Designing a minibinder against tropomyosin

The target was tropomyosin from Caenorhabditis briggsae.

Target sequence: MPYDPEAEIRDLERKIREAQRQTERARHALREREEVLRELDERANEEIRAAQLVRNDELMQAREQSRQMEERIDDFSRRMKEENIDVSEMCTRVKEAAQKNTALKEEYEKLSNELKAVKEASSQGK

Starting binder: MSYEETYEALYKRLEEIKKSKAPKEARKAELLKLFQDALKFLIAMDENNEKLAEKGELSEEEFEDYEKYNFKTLQLNVDIIDLYAAVAAE

Co-folded model of the target and the binder:
């Protein structure tokens, strides 16, 4: 059968247009996936911020509870001095325990937040 | 004894003093003893937690248990103080 260069050119041009359409579909799909990933990232960041606000409120409540405990312990120590009962060392140690409890709770929450951030970065990479 | 069992024993002693018909001065003395025992428990929990941490044997679950009962026992010390004041005012 005779060689027909114009038919071959038309066939190649059709294949080129098909490849161009496939490329455009792939780019559109990539942009859609990028937008979904951006939306998921924004939602994750919003959830992290909301969780941080709740934790900050809980820590503020713990600090206030510790302050109230220390005040009540100080009042008790004063009253015991009026009764000539020496409880000063015990009261000091209970106050120190209250302060330590609050400080450890704050440190634990800080480390827990850092661990979650590391785990999220790790799962994004693998 | 677990932290929970020790705490519950201290809590039960406080409740028994609340119901006690013993003389005022006897109840005050028992409350001071209970305050001291609750403090000893706070110290013991701290020492155990520090020993486990130094050995690298402190799990998240055990630290959370320590924190929970440390706080509850601090609250118990305050409750003892409150009852002491109420008994002293009788």
């Amino acid at each position: 059968m005779p060689y027909d260069p114009e038919a071959e050119i038309r066939d190649l041009e059709r294949k080129i247009r098909e490849a161009q359409r496939q490329t455009e579909r792939a780019r559109h799909a990539l942009r859609e996936r990028e937008e979904v990933l951006r939306e998921l990232d924004e939602r994750a960041n919003e959830e992290i911020r909301a969780a941080q606000l709740v934790r900050n409120d809980e820590l503020m409540q713990a600090r206030e509870q510790s302050r109230q405990m220390e005040e009540r312990i100080d009042d008790f120590s004063r009253r015991m001095k009026e009764e000539n009962i020496d409880v000063s060392e015990m009261c000091t140690r209970v106050k120190e325990a209250a302060q330590k409890n609050t400080a450890l709770k704050e440190e634990y929450e800080k480390l827990s937040n850092e661990l979650k951030a590391v785990k999220e970065a790790s799962s994004q990479g693998k | 004894m677990s932290y929970e069992e020790t705490y519950e024993a201290l809590y039960k002693r406080l409740e028994e003093i609340k119901k006690s018909k013993a003389p005022k001065e006897a109840r005050k003395a028992e409350l001071l003893k209970l305050f001291q025992d609750a403090l000893k428990f706070l110290i013991a929990m701290d020492e155990n937690n520090e020993k486990l941490a130094e050995k690298g044997e402190l799990s998240e679950e055990e630290f959370e248990d320590y924190e929970k009962y440390n706080f509850k026992t601090l609250q118990l010390n305050v409750d003892i103080i409150d009852l002491y004041a109420a008994v002293a005012a009788e």

All structures and changes in binding described here were computational predictions, and none was checked by experiment.

The first variant changed the binder's third helix, E to L at position 67 and Q to Y at position 75, and was predicted to be harmless but no better. L67 lay against target L104 and Y108 instead of K105. Y75 met target M69 as the glutamine had, while binder F71 lost its contact there. The starting design remained the reference, the best design so far and the basis for further substitutions.

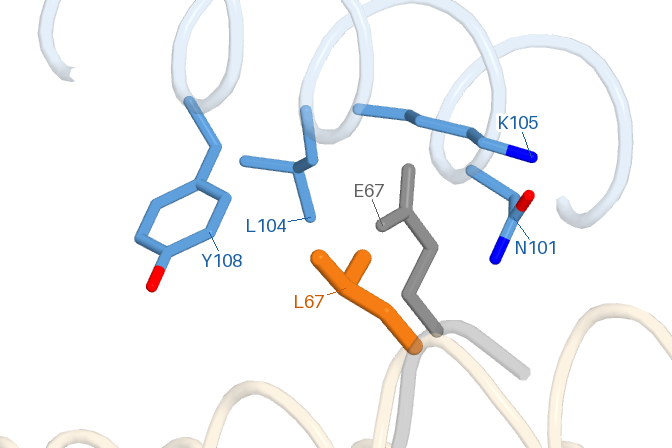
E to L at position 67, with the old side chain gray, the new one orange, and target N101, L104, K105 and Y108 blue. Here and below, any dashes link polar atoms that lie close in one sampled model; the text counts only contacts that most of the models share.

With F to W at position 35 and N to I at position 77, the modelled interface deteriorated sharply. F35, in the binder's second helix, sat against target F76, M90 and V94, and tryptophan reached V87 and C91 as well. Residue 77 stayed on target V94. The larger ring may have crowded this hydrophobic patch, although neither substitution was tested alone.

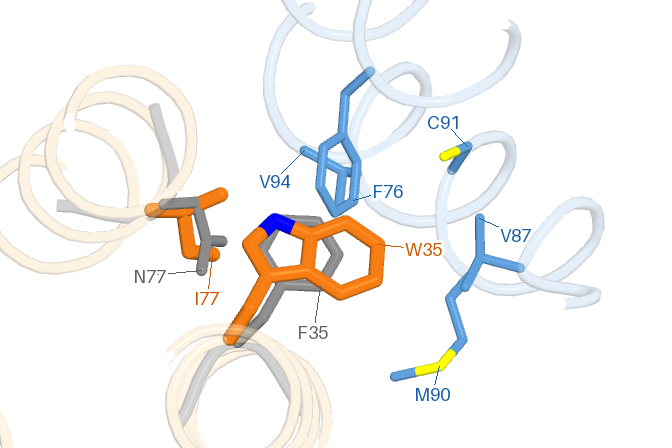
F to W at position 35 and N to I at position 77, with target F76, V87, M90, C91 and V94.

Pairing N to V at position 77 with Y to L at position 84 underperformed in silico. Valine preserved the contact with target V94. Binder Y84 had rested its ring on target F76 and M80 and hydrogen bonded to E83, whereas leucine reached only F76. The salt bridge from binder K28 to target E83 also disappeared, suggesting a cost to leaving that carboxylate unpartnered.

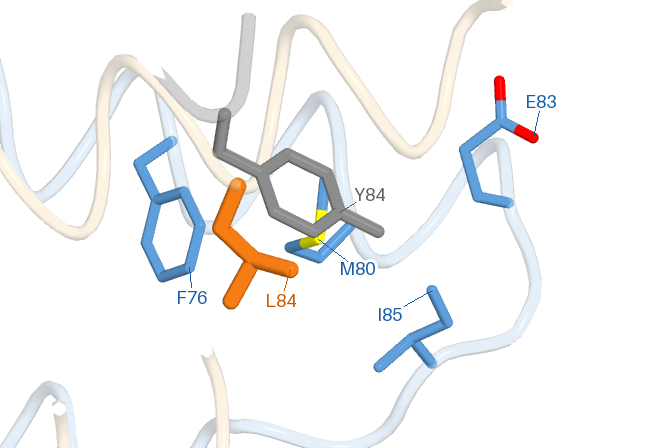
Y to L at position 84, beside target F76, M80, E83 and I85.

Q to W at position 36 together with E to H at position 64 was predicted to be very harmful. Tryptophan found no partner beyond target M90, which glutamine already touched. Histidine gave up the glutamate's hydrogen bond to target Y108, and binder I43 left target R93. Either the added bulk or the lost contacts could have been responsible.

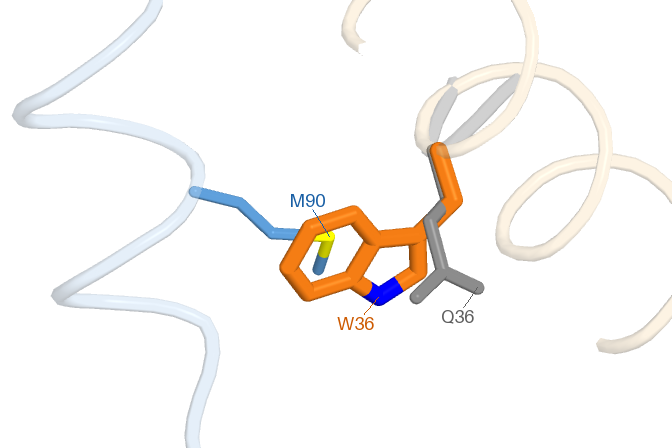
Q to W at position 36, next to target M90.

The modelled interface was essentially as good after E to D at position 60 and N to Q at position 77. The shorter aspartate no longer hydrogen bonded to target Y108, while glutamine stayed against target V94. The bond from position 60 therefore seemed dispensable, but the reference was kept.

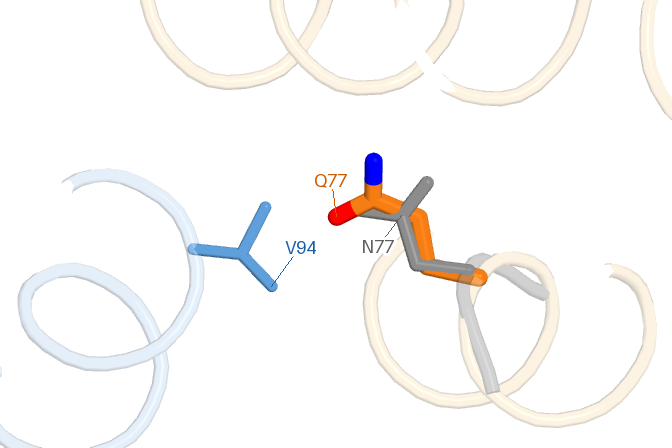
N to Q at position 77, next to target V94.

A variant carrying N to E at position 70 and I to W at position 81 underperformed badly in silico. It could not be placed reliably on the target, so its contacts were unknown. In the reference, N70 hydrogen bonded to target N101 and I81 nestled against target I73 and F76, where a bulky indole may not have fitted.

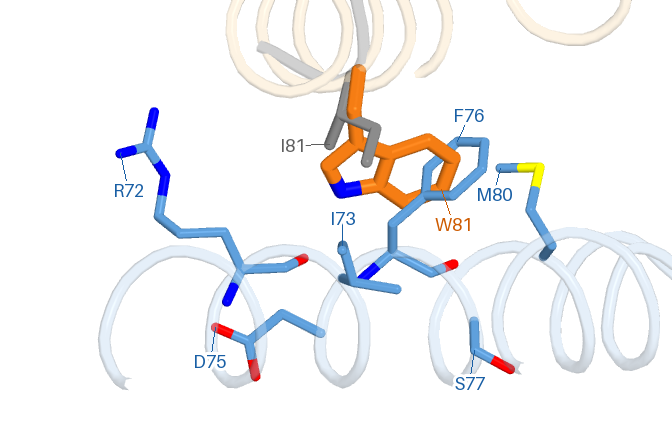
I to W at position 81, overlaid on the reference pose near target R72, I73, F76 and M80.

L to I at position 32 and Y to F at position 84 were jointly predicted to be harmful. Isoleucine still touched target I85, and phenylalanine still covered target F76 and M80. What disappeared was the hydrogen bond to target E83, which pointed to the tyrosine hydroxyl as a useful group.

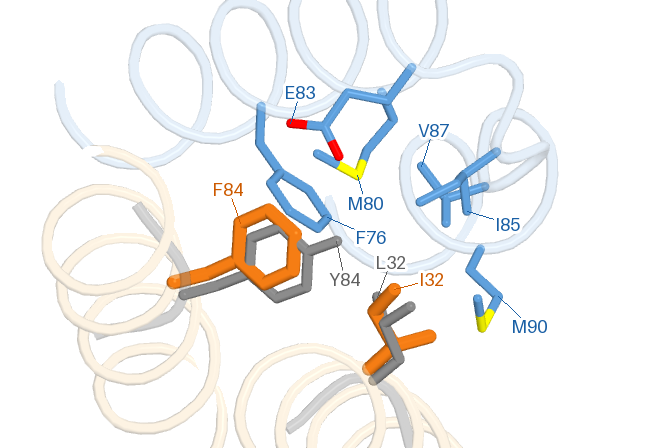
Y to F at position 84 and L to I at position 32, with target F76, M80, E83 and I85.

Introducing F to V at position 35 and F to S at position 71 made the modelled interface deteriorate greatly. No dependable bound arrangement emerged. The original rings had covered target F76, M90 and V94 from position 35 and target M69 from position 71, and the smaller replacements probably buried too little nonpolar surface.

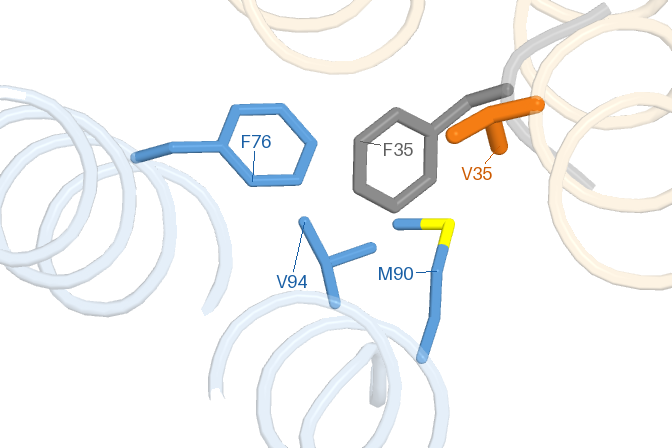
F to V at position 35, facing target F76, M90 and V94.

K to A at position 18 combined with V to M at position 78 outperformed the reference in silico. Residue 18, in the binder's first helix, had no persistent target contact in either form. V78 had touched target M69 and R72; the longer, flexible methionine kept both, reached I73 and added a backbone hydrogen bond with R72. That made M78 the likelier contributor, though it was not isolated. Both substitutions were carried into the new reference.

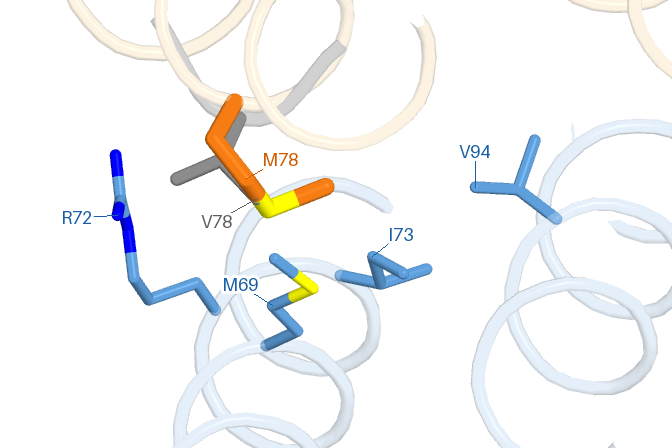
V to M at position 78, among target M69, R72, I73 and V94.

The modelled interface deteriorated with L to W at position 39 and E to W at position 67. W39 added target E89 to the leucine's partners, M90, R93 and V94. Where E67 had only grazed target N101 and K105, W67 hydrogen bonded to the former and leaned on the latter. These added contacts did not explain the decline.

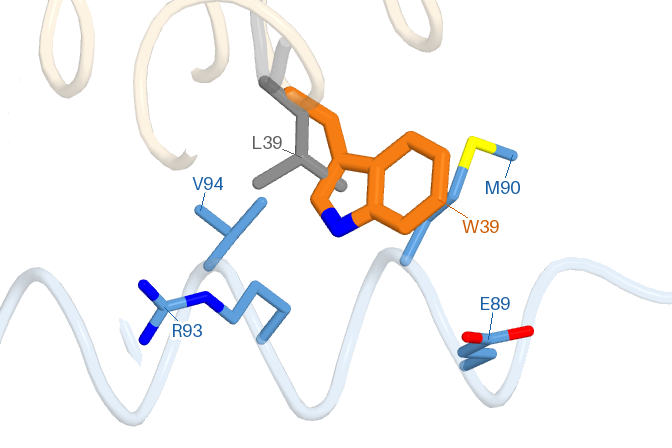
L to W at position 39, with target E89, M90, R93 and V94.

M to K at position 78 plus Y to M at position 84 was predicted to be severely harmful. The model gave no trustworthy placement of the binder. Lysine would have brought a positive charge close to target R72 and the nonpolar M69 and I73, while methionine lacked the tyrosine's ring and hydroxyl, so both were plausible causes.

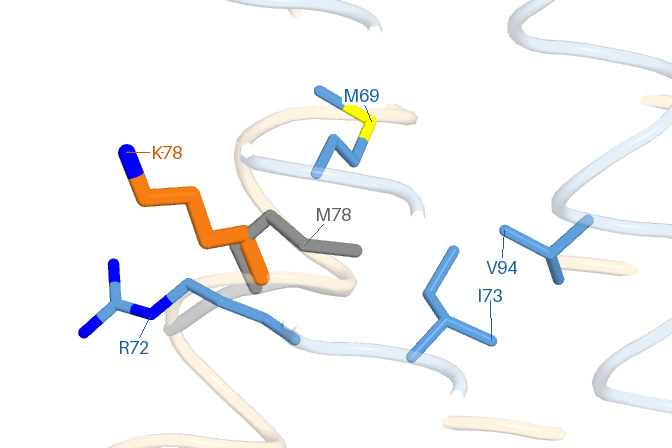
M to K at position 78, among target M69, R72, I73 and V94.

The variant with Y to K at position 66 and M to Q at position 78 underperformed in silico. Lysine scarcely reached target L104, on which the tyrosine had rested. Glutamine retained target M69 and R72 and hydrogen bonded to R72, but lost I73, and binder N77 left target V94. This was consistent with position 78 benefiting from a nonpolar tip long enough to reach I73.

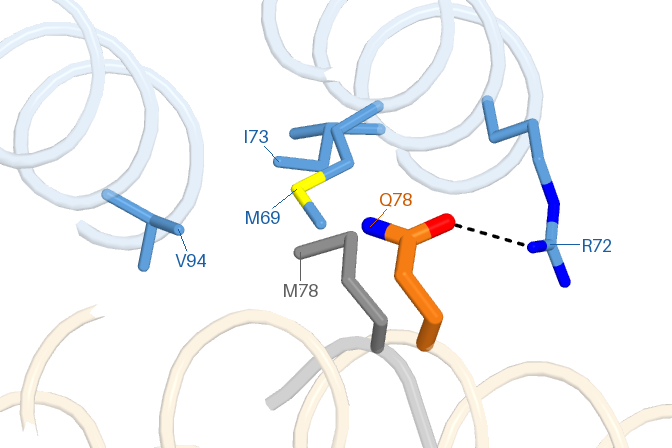
M to Q at position 78, among target M69, R72, I73 and V94.

After I to F at position 81 and Y to F at position 84, the modelled interface deteriorated steeply. F81 kept target I73 and F76, and F84 gained target I85 but lost the bond to E83. Binder K28, L32 and F35 parted from target E83, I85 and F76, respectively. A ring at position 81 may have displaced the second helix, and new contacts along the third did not appear to compensate.

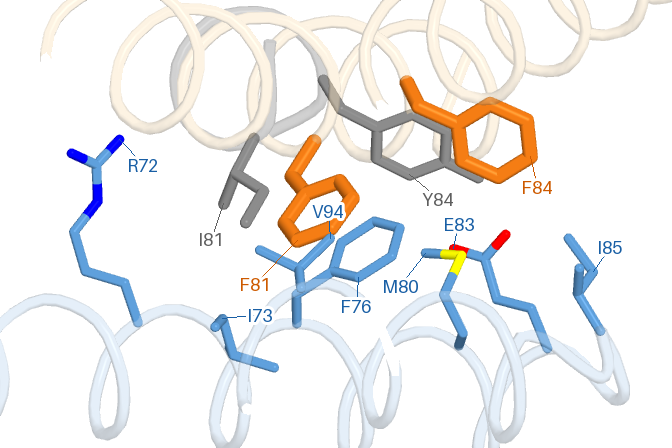
Y to F at position 84 and I to F at position 81, with target I73, F76, M80, E83 and I85.

L to T at position 39 alongside E to F at position 67 matched the reference in silico. Threonine held target M90 and V94 but lost R93, phenylalanine settled onto target N101 and K105, and binder F35 picked up target C91. Gains and losses may have cancelled, and neither substitution was retained.

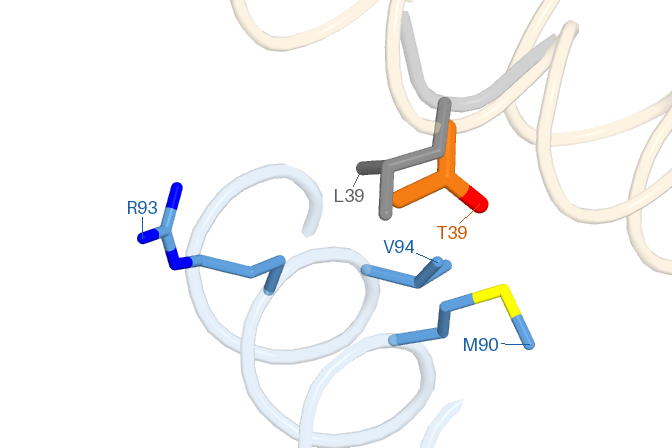
L to T at position 39, facing target M90, R93 and V94.

Combining F to Y at position 35 with Q to W at position 36 was predicted to be highly harmful. Y35 still met target F76, M90 and V94, and W36 still met M90, so the contacts offered no explanation. Burying a hydroxyl in a nonpolar patch can be costly, but W36 had now appeared in two very poor variants and was also suspect.

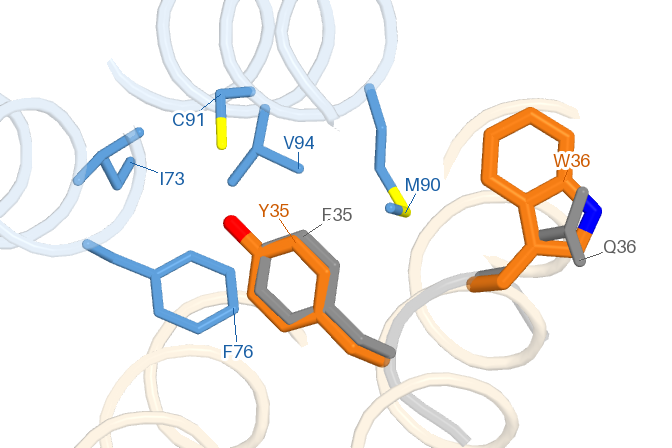
F to Y at position 35 and Q to W at position 36, with target F76, M90 and V94.

With L to A at position 32 and I to L at position 81, the binder underperformed in silico. Alanine fell short of target I85, and leucine kept target F76 but exchanged I73 for M90. The binder shifted, gaining contacts along its third helix while K28, F35 and Q36 lost target E83, F76 and M90, respectively. The original side chains probably helped seat the helices.

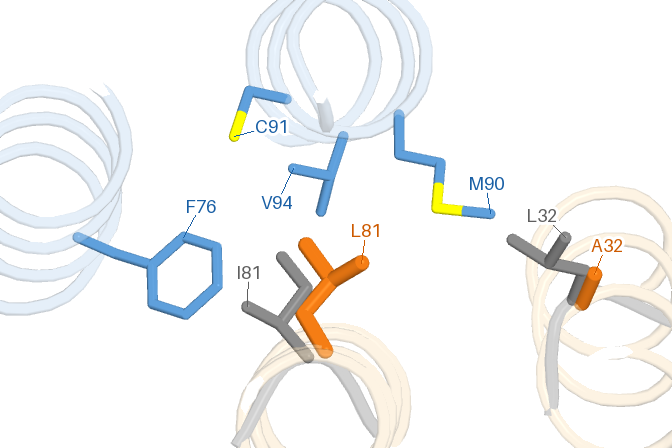
I to L at position 81 and L to A at position 32, with the old binder overlaid on the new pose near target F76, M90, C91 and V94.

T to I at position 6 and N to D at position 70 were predicted to be harmless, without displacing the reference. Residue 6 made no lasting target contact before or after. Aspartate, close to asparagine in shape, preserved the hydrogen bond to target N101, suggesting that a negative charge was tolerable there.

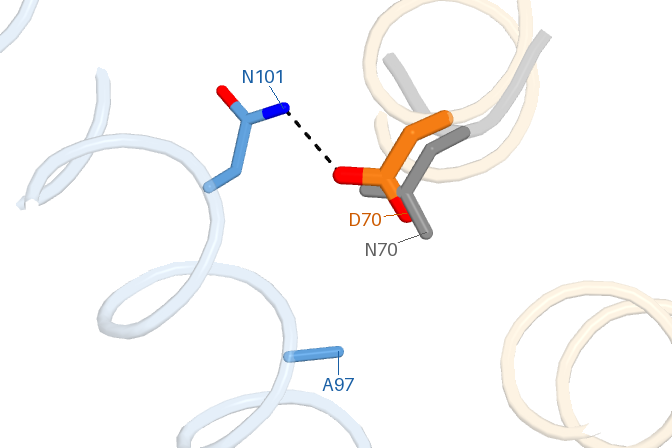
N to D at position 70, near target A97 and N101.

When E to L at position 67 was paired with D to A at position 82, the modelled interface improved. Unlike the loosely engaged glutamate, L67 lay against target L104 and K105 and made a backbone hydrogen bond with N101. Binder E64 also came to rest on target Y108, while alanine gave up the salt bridge to target R72. L67 had brought no gain alongside Y75 in the starting design, so it could not take the credit alone. Both substitutions were kept.

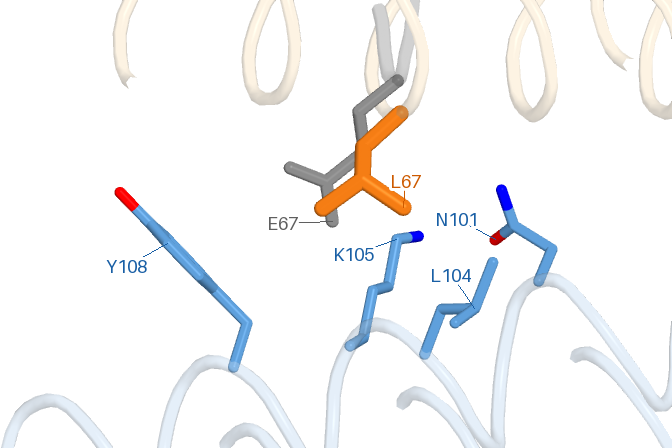
E to L at position 67, with target N101, L104, K105 and Y108.

This variant was the best overall and outperformed the starting design in silico. It carried K to A at position 18, E to L at position 67, V to M at position 78 and D to A at position 82.

Final binder: MSYEETYEALYKRLEEIAKSKAPKEARKAELLKLFQDALKFLIAMDENNEKLAEKGELSEEEFEDYLKYNFKTLQLNMDIIALYAAVAAE

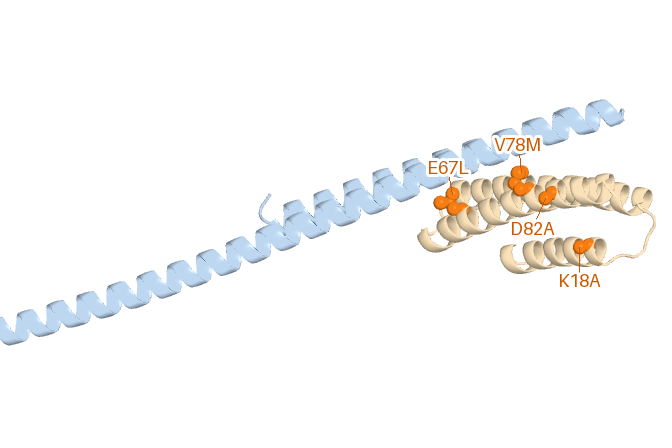
The final complex, with the target pale blue, the binder pale orange and the side chains that differ from the start as orange spheres.

Taken together, the predictions favored a closely fitted, largely hydrophobic face on the binder's second and third helices, although paired substitutions left each individual preference an inference. At its center were phenylalanine at position 35 against target F76, M90 and V94, isoleucine at 81 against I73 and F76, and methionine at 78 spanning M69, R72 and I73. Leucine at 32 covered target I85, and leucine at 67 suited L104 and K105. Binder L74, never varied, touched target M69, A97, A98 and N101.

Among polar contacts, the predictions favored tyrosine at position 84 for target E83 and accepted asparagine or aspartate at 70 for target N101, whereas the bonds from binder E60 and D82 appeared expendable. They disfavored variants with tryptophan at 35, 36 or 39, tyrosine or valine at 35, aromatic rings or leucine at 81, lysine or glutamine at 78, or no hydroxyl at 84. Matching the shape and polarity of each target patch seemed to matter more than reaching additional residues.